The site on this target posed a problem of mixed chemistry. Its helices presented aliphatic and aromatic side chains right beside an aspartate, and the neighbouring loops added further charges and backbone polar groups. A binder had to cover the greasy surface without burying those polar groups unpaired.

The target was the HipA N-terminal subdomain 1 domain-containing protein of Ferrimicrobium acidiphilum, possibly a single domain of it, and the binder was a nanobody.

Target sequence: MELEVWLHGKHVAMLSENRRQLTMVYTGVAHPIGAPLVSVAMPVGAGRYSDPKVRAFFRGLLPEGEARSMLAHDFGLDESDDMGLLGVLGRDCAGALVVQPKGDRAP

Starting nanobody: QVQLVESGGALVQPGGSLRLSCAASGFTGGIDIYRWYRQAPGKEREWVAGIGTVDSFKKYEDSVKGRFTISRDDARNTVYLQMNSLKPEDTAVYYCAKSVIDRGDSYKSYWGQGTQVTVSS

Computed backbone of the complex, before any changes:
Amino acid sequence: MELEVWLHGKHVAMLSENRRQLTMVYTGVAHPIGAPLVSVAMPVGAGRYSDPKVRAFFRGLLPEGEARSMLAHDFGLDESDDMGLLGVLGRDCAGALVVQPKGDRAP
Amino acid sequence: QVQLVESGGALVQPGGSLRLSCAASGFTGGIDIYRWYRQAPGKEREWVAGIGTVDSFKKYEDSVKGRFTISRDDARNTVYLQMNSLKPEDTAVYYCAKSVIDRGDSYKSYWGQGTQVTVSS
């Protein structure tokens, strides 16, 4: 599953999971090398990022505890499925970020 | 006072189509996600479909996949279930559920009263 990461209405990165490892790749928009576009820990210019930085950042956007458990249950998701939960809550993720399935309409 | 009202349930022949609506009112903020459930006579309520905060994130129970489509219209605070190629096994009361998640990690679910769908020749 792939999710698009949008910031202020622009597609800035792709988020994917393979073998339980999250990977983020900046795409779509040119920005200065070193810019903390999504996170200060993941500046533009390094090509791609993976765990633990990527999972730490995106998991921080999700509910924890009972709320996470109930959300996962109500959508038939495993509680450990960060990508699935991000997809469910995408448009209302914290800050100016929007996370949505690939090929959806621009936010 | 929050409320969910389902509508569109009817008697229909096998192979027919129906569109259910779920109108939400009285909700004031939070992250909104919706689900459809159904309950056939003498059976437990079962999950049918769910839609996240974006229209493109949708999940379906296997037996309805390819036949049912969930969608949302945020301007009208309404979620829909388009049901095509209906079968007698789809006969049930259909319920809309809305979950609201606030920033304090509170998760609350709200339920409608249901609308009857009957598929019979």
């Amino acid at each position: 599953m792939e999710l698009e990461v949008w910031l202020h209405g622009k597609h800035v990165a792709m988020l994917s999971e393979n073998r339980r490892q999250l990977t983020m790749v900046y795409t779509g928009v040119a920005h200065p090398i070193g810019a903390p576009l999504v996170s200060v820990a993941m500046p533009v210019g390094a090509g791609r990022y993976s765990d633990p930085k990527v999972r730490a950042f995106f998991r921080g956007l999700l509910p924890e505890g009972e709320a996470r458990s109930m959300l996962a249950h109500d959508f038939g998701l495993d509680e450990s499925d960060d990508m699935g939960l991000l997809g469910v809550l995408g448009r209302d993720c914290a800050g100016a970020l929007v996370v949505q399935p690939k090929g959806d309409r621009a936010p | 006072q929050v409320q969910l009202v389902e509508s569109g349930g009817a008697l229909v022949q096998p192979g027919g189509s129906l569109r259910l609506s779920c109108a939400a009112s009285g909700f004031t903020g939070g992250i909104d996600i919706y689900r459809w459930y159904r309950q056939a006579p003498g059976k437990e309520r079962e999950w049918v479909a769910g839609i996240g905060t974006v229209d493109s994130f949708k999940k379906y129970e296997d037996s309805v996949k390819g036949r049912f489509t969930i969608s949302r219209d945020d301007a009208r605070n309404t979620v829909y279930l388009q049901m095509n190629s209906l079968k007698p096994e789809d006969t049930a009361v259909y319920y809309c559920a809305k979950s609201v998640i606030d920033r304090g990690d509170s998760y609350k679910s709200y339920w409608g009263q249901g609308t009857q769908v009957t598929v019979s020749s």

All structures were computed, as was every judgement that a replacement strengthened, weakened or preserved binding; nothing was measured. Numbering ran sequentially along each chain and followed no antibody scheme. Each trial was built on and compared with the best design so far, the incumbent.

## Trial 1: V54Y/I101L

The V54Y/I101L variant was predicted to bind the target better. In CDR2, Val54 had rested against target Arg91, whereas Tyr54 reached Gly90 and the strand residues Val98 and Gln100. In CDR3, Ile101 had touched target Leu71, whereas Leu101 met Pro63 and Leu89. Binder Asp105 also gained contact with target Pro63, while binder Ile31 and Thr53 lost their packing against Asp92 and Leu89, respectively. Leucine's different branching may have suited this nonpolar patch, but neither replacement was isolated here. Both were carried forward.

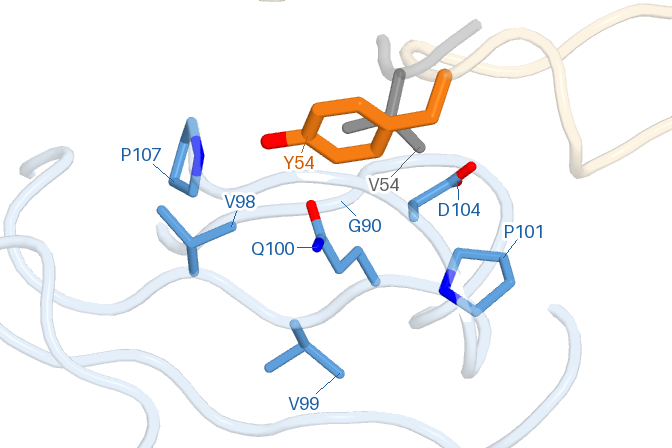
V54Y beside target Gly90, Val98 and Gln100, with the old side chain in gray, the new one in orange and target residues in blue. Each close-up shows one of several predicted models, with close polar atoms joined by dashes; the description keeps to bonds found in a majority of the models.

## Trial 2: T53D/S56D

In the model, T53D/S56D seemed strongly unfavorable to binding when placed in the incumbent. In CDR2, Thr53 had hydrogen-bonded to the backbone of target Val88 and Leu89, and Ser56 to target Asp104. The variant could not be placed reliably on the target. Carboxylates facing backbone carbonyls and another aspartate would plausibly have been repelled, although either replacement could have dominated. The incumbent stayed.

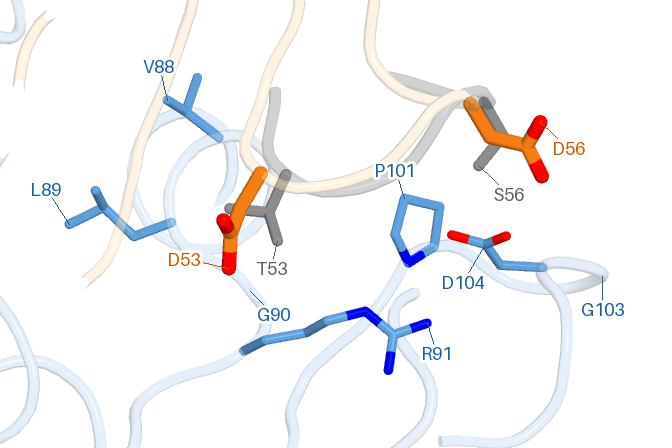
T53D/S56D with target Val88, Leu89, Arg91 and Asp104.

## Trial 3: S99V/Y107F

With S99V/Y107F on the binder, predicted affinity decreased sharply. In CDR3, Ser99 had only grazed target Asp74, while Tyr107 had lain along the helical residues Ala67, Met70, Leu71 and Asp74 and hydrogen-bonded to that aspartate. No dependable complex emerged. Phenylalanine kept the ring without the hydroxyl, suggesting that the hydrogen bond mattered, but a branched valine near the same carboxylate could also have interfered. Neither was kept.

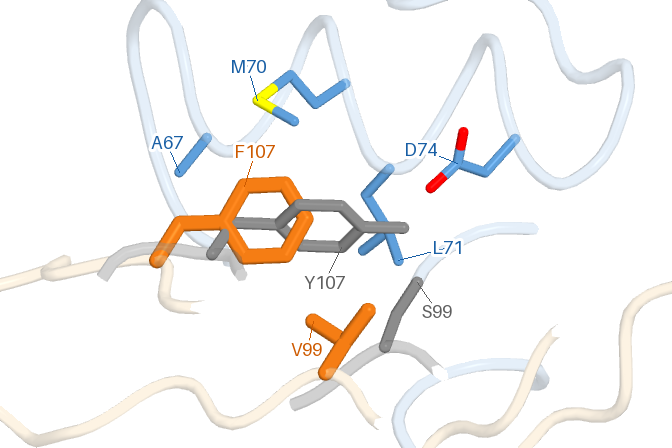
S99V/Y107F with target Ala67, Met70, Leu71 and Asp74.

## Trial 4: G30D/D102E

For G30D/D102E, computed binding persisted essentially unchanged. In CDR1, Asp30 retained the backbone hydrogen bond that Gly30 had made to target Arg91, a contact needing no particular side chain. In CDR3, Asp102 had brushed target Cys93, and Glu102 found no lasting partner. Both side chains appeared peripheral, and the incumbent was retained.

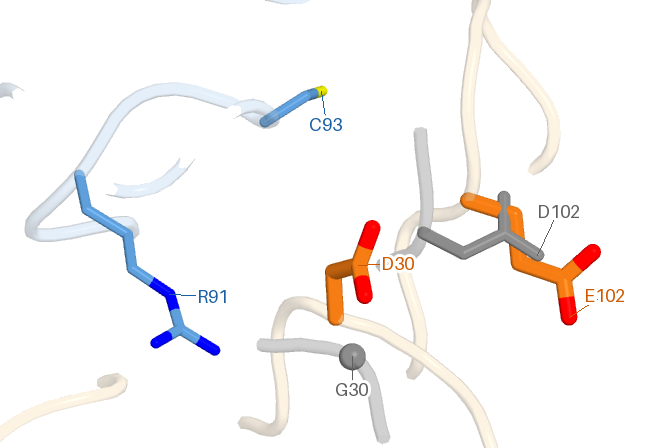
G30D/D102E with target Arg91 and Cys93.

## Trial 5: G52F/Y107V

The G52F/Y107V change hurt predicted binding severely. Gly52 in CDR2 had sat just within reach of target Phe75 and Val88, and binder Tyr107 had covered the helix bearing Asp74. The variant's binding geometry was left uncertain. A phenyl ring may have found no room at position 52, and valine offered neither tyrosine's reach nor its hydroxyl. The pair was set aside.

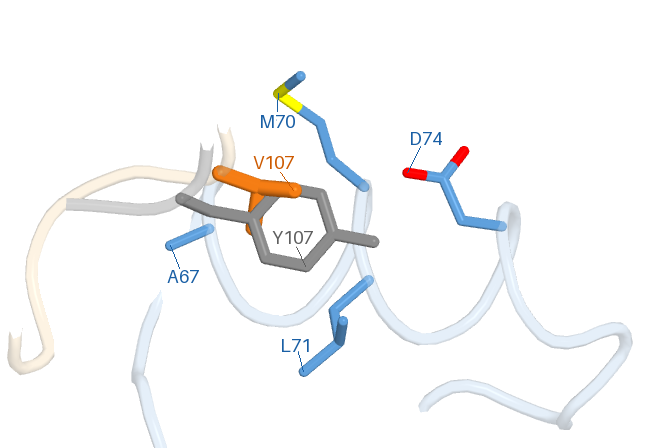
Y107V with target Ala67, Met70, Leu71 and Asp74.

## Trial 6: I33F/T53A

The model suggested that I33F/T53A left affinity higher than before. In CDR1, Ile33 had contacted target Phe75 and Val88; Phe33 kept both and extended to Leu71 and Leu89. Ala53 preserved the backbone-to-backbone hydrogen bond with target Val88 while giving up threonine's other bonds. Binder Lys59 traded contact with target Leu77 for hydrogen bonds to the backbone of Phe75 and Gly76, and binder Ser56 lost its bond to Asp104.

Fuller coverage of the hydrophobic cluster by an aromatic ring was a plausible explanation, though the credit belonged to the pair. Both replacements entered the incumbent.

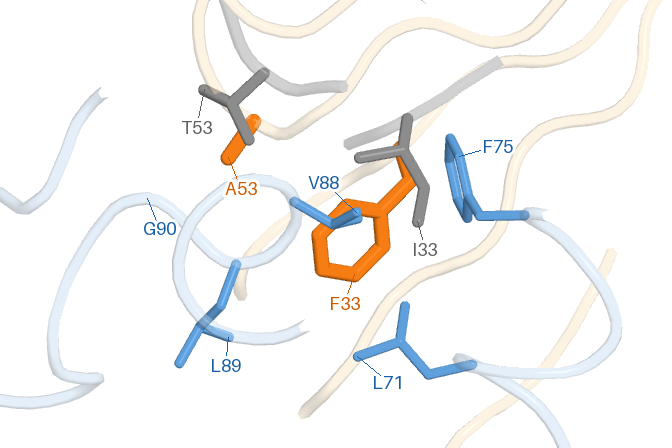
I33F/T53A with target Leu71, Phe75, Val88 and Leu89.

## Trial 7: Y54V

The Y54V variant, which restored the starting residue, was predicted to bind better. Tyr54 had by now been lying against target Gly90, Arg91 and Val98, whereas Val54 met Gly90 and Gln100. Binder Lys59 lost its bond to target Gly76. These contacts did not clearly explain the gain, although a compact side chain may have fitted more easily. The result also hinted that Leu101 had driven the gain in trial 1, but the background had since changed. Val54 was carried forward.

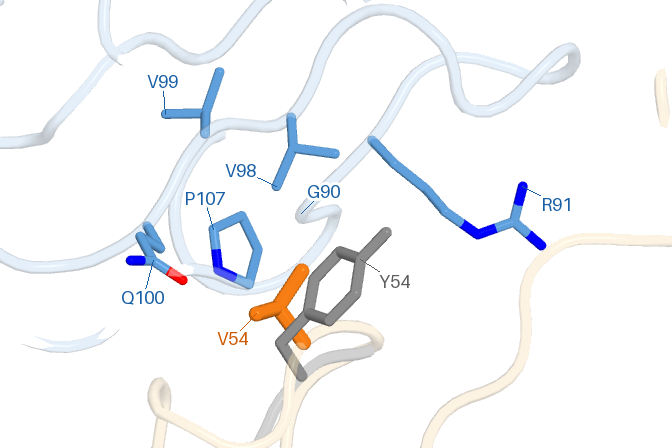
Y54V with target Gly90, Arg91, Val98 and Gln100.

## Trial 8: D105Y

Placed in the incumbent, D105Y seemed inconsequential for modelled binding. Asp105 in CDR3 had touched target Pro63 and hydrogen-bonded to the backbone of Glu64, while Tyr105 merely skimmed Ala67. Those loop contacts apparently contributed little on balance, and Asp105 stayed.

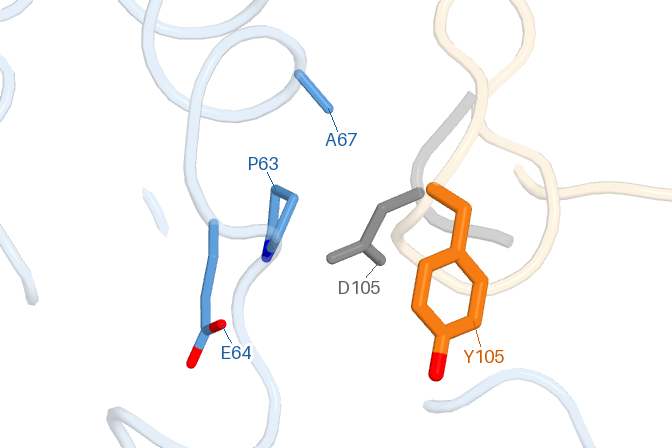
D105Y with target Pro63, Glu64 and Ala67.

## Trial 9: G52V/Y107I

With G52V/Y107I on the binder, computed affinity fell far below the incumbent's, and no trustworthy arrangement of the complex was found. Valine added branched bulk where Gly52 had approached target Phe75 and Val88. Isoleucine was hydrophobic, but lacked both the flat face that Tyr107 had laid on the helix and a donor for target Asp74. Either could have been responsible, and both were dropped.

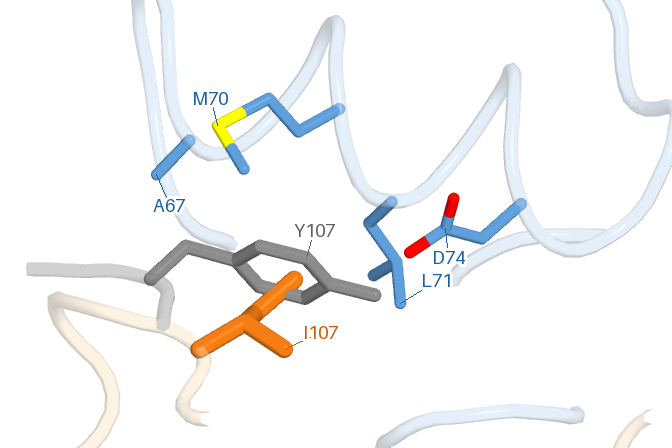
Y107I with target Ala67, Met70, Leu71 and Asp74.

## Trial 10: S56W/L101K

For S56W/L101K, predicted binding deteriorated greatly. In the incumbent, Ser56 had hydrogen-bonded to target Gln100, and Leu101 had leaned on target Pro63. The new contacts could not be assigned with confidence. Tryptophan may have crowded a small polar site, and lysine would have brought charge to a nonpolar contact. Neither was kept.

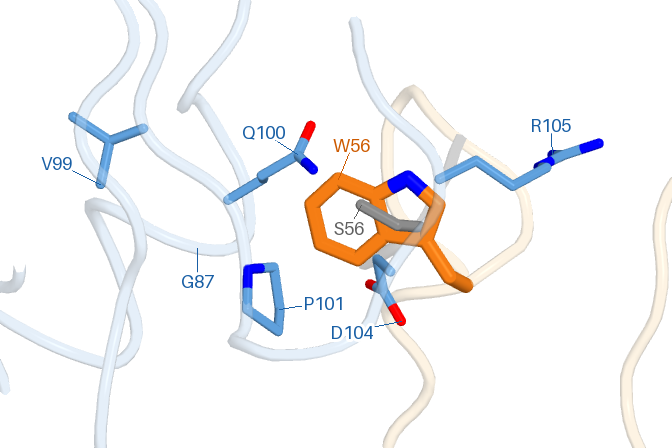
S56W with target Gln100, Pro101, Asp104 and Arg105.

## Trial 11: F57L

The F57L change hurt modelled binding. Phe57 in CDR2 had spanned target Met1, Gly87, Val88 and Pro101, and Leu57 held on to all but Met1. As a lone replacement, it suggested that hydrophobicity was not enough and that this patch favored the breadth of the ring. Phe57 stayed.

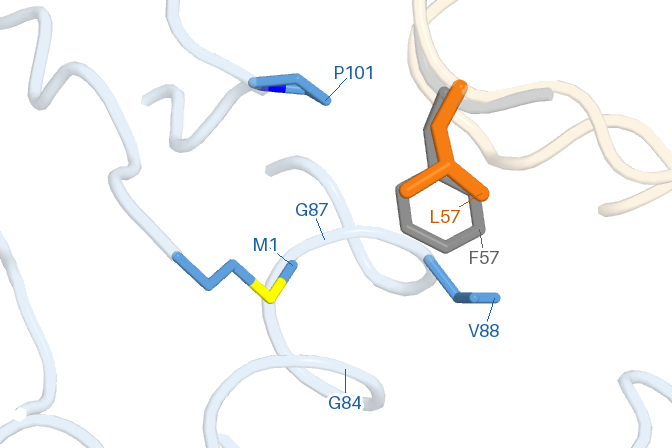
F57L with target Met1, Gly87, Val88 and Pro101.

## Trial 12: I51Y

The model suggested that I51Y left affinity lower than before. Old and new residues alike made only glancing contact with target Phe75 from this CDR2 position. The losses lay elsewhere: binder Gly30's hydrogen bond to target Arg91, binder Asp55's salt bridge with Arg105, and binder Phe57's contact with Pro101. The larger side chain may have shifted the binding loops indirectly. Ile51 was retained.

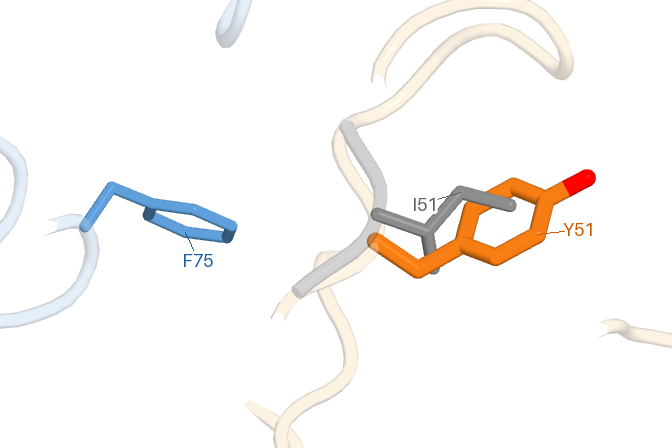
I51Y with target Phe75.

## Trial 13: G30W/F57Q

The G30W/F57Q variant was predicted to bind far worse, with no credible placement on the target. Tryptophan added great bulk where Gly30 had bonded to target Arg91, and glutamine put a polar amide where Phe57 had covered the patch around target Val88 and Pro101. Given trial 11, losing the ring probably contributed, but tryptophan's share was unknown. The incumbent stood.

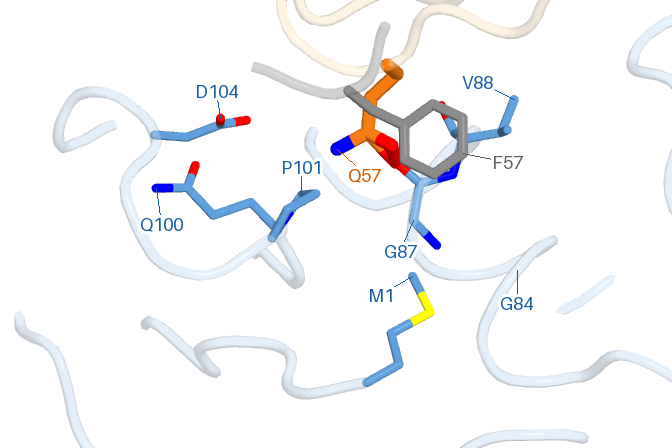
F57Q with target Met1, Gly87, Val88 and Pro101.

## Trial 14: G30S/I51R

In the incumbent, G30S/I51R seemed highly unfavorable to computed binding. Neither new residue held a stable target contact, so Gly30's bond to Arg91 and Ile51's light touch on Phe75 disappeared. Binder Ile31 also left target Arg91, and binder Lys59 and Asp105 lost their bonds to the backbone of Phe75 and Glu64, respectively. Because position 30 had tolerated aspartate and position 51 had been sensitive on its own, arginine was the likelier cause, though unproven. Both were discarded.

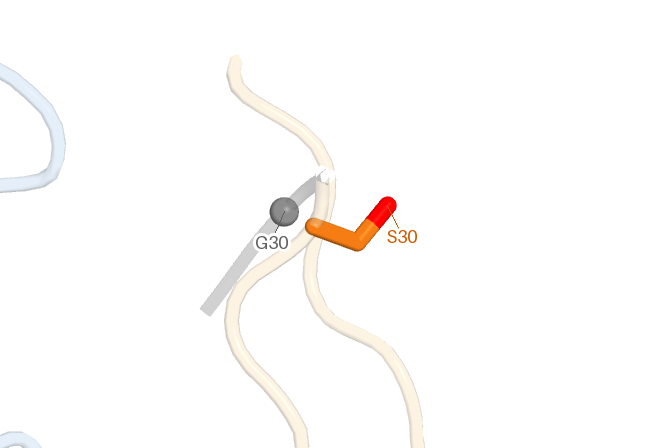
G30S, with no target residue near enough to be drawn.

## Trial 15: G52A/F57Y

With G52A/F57Y on the binder, predicted affinity decreased steeply. Ala52 pressed against target Val88, which glycine had scarcely reached. Tyr57 kept target Gly87 and Val88 and hydrogen-bonded to the backbone of Gly84, but lost Met1 and Pro101. Binder Ile31 moved from target Arg91 to Asp92, and binder Val54 and Leu101 gained packing, yet the backbone bonds from binder Ala53 to Val88 and Gly30 to Arg91 were gone. The added methyl, the added hydroxyl or both may have nudged CDR2 out of its close fit. The pair was rejected.

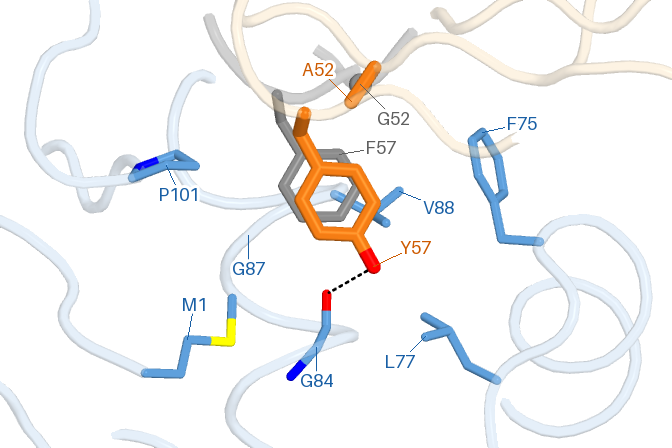
G52A/F57Y with target Met1, Phe75, Gly84, Val88 and Pro101.

## Trial 16: Y34V/Y107V

For Y34V/Y107V, modelled binding deteriorated drastically, and the complex was too uncertain to interpret. Tyr34 in CDR1 had hardly met target Phe75, though it may have supported the nanobody's own structure. Removing Tyr107 again took away the ring on the target helix and the hydroxyl paired with Asp74, consistent with the earlier outcomes at that position. Neither replacement was carried forward.

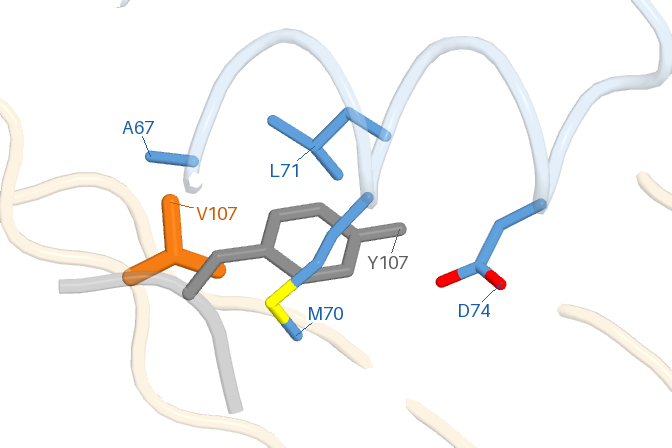
Y107V beside target Ala67, Met70, Leu71 and Asp74.

## Trial 17: F33L/S56G

The F33L/S56G change hurt predicted binding. Leu33 kept target Phe75 and Val88 but lost Leu71 and Leu89, returning to isoleucine's footprint. Gly56 gave up serine's bond to target Gln100 and only brushed Pro101. Elsewhere, binder Ala53 and Leu101 picked up target Leu89 and binder Lys59 regained Gly76, while binder Phe57 lost Pro101 and binder Asp105 its bond to Glu64. Thinner hydrophobic coverage, a more flexible CDR2 or both could have explained the decline. The incumbent stayed.

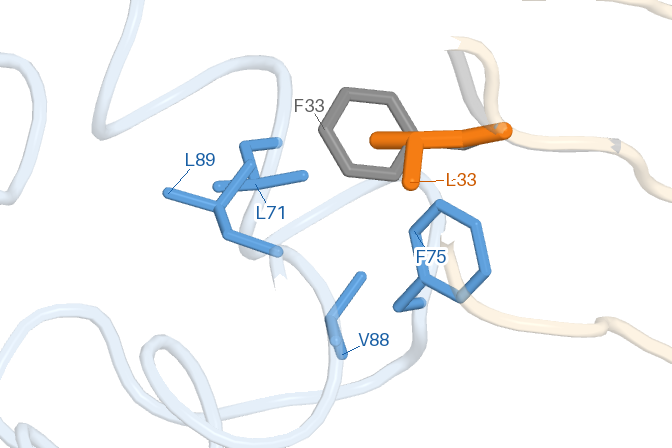
F33L with target Leu71, Phe75, Val88 and Leu89.

## What the predictions favored

The best design in the series came from trial 7. It differed from the start by I33F/T53A/I101L and was predicted to bind far better, with a confidently modelled interface.

Final nanobody: QVQLVESGGALVQPGGSLRLSCAASGFTGGIDFYRWYRQAPGKEREWVAGIGAVDSFKKYEDSVKGRFTISRDDARNTVYLQMNSLKPEDTAVYYCAKSVLDRGDSYKSYWGQGTQVTVSS

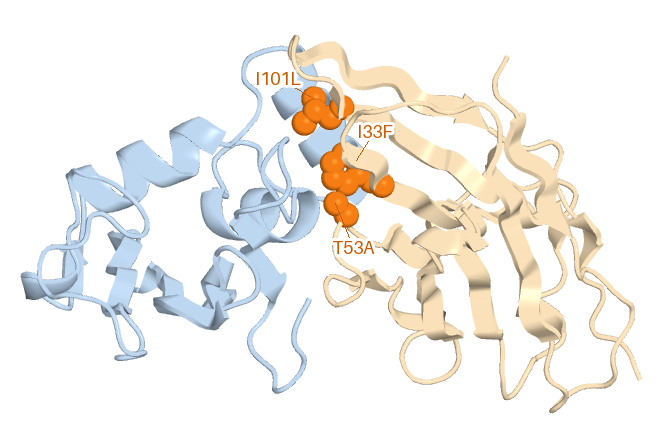
The whole final complex, with the target in pale blue, the binder in pale orange and the side chains of I33F/T53A/I101L as orange spheres.

The predictions favored an interface carried by aromatic binder residues. Phe33 covered target Leu71, Phe75, Val88 and Leu89. Phe57 covered target Met1, Gly87, Val88 and Pro101, and outranked leucine in a direct comparison. Tyr107 lay along the helix and offered its hydroxyl to target Asp74, which also formed a salt bridge with the unvaried binder Arg35. Every variant lacking Tyr107 ranked far worse, although each carried a second replacement.

Around those rings, the predictions favored a compact CDR2, with Gly52, Ala53, Val54 and Ser56 probably letting the binder backbone pair with target Val88. Aliphatic Ile51 in CDR2 and Leu101 against target Pro63 completed the arrangement, while positions 30, 102 and 105 each tolerated a replacement without gain.

The changes to avoid, several of them judged only in pairs, were loss of the aromatic rings, removal of the hydroxyl at 107 or its addition at 57, extra bulk at 51, 52 or 56, acidic residues at 53 and 56, and a positive charge at 101.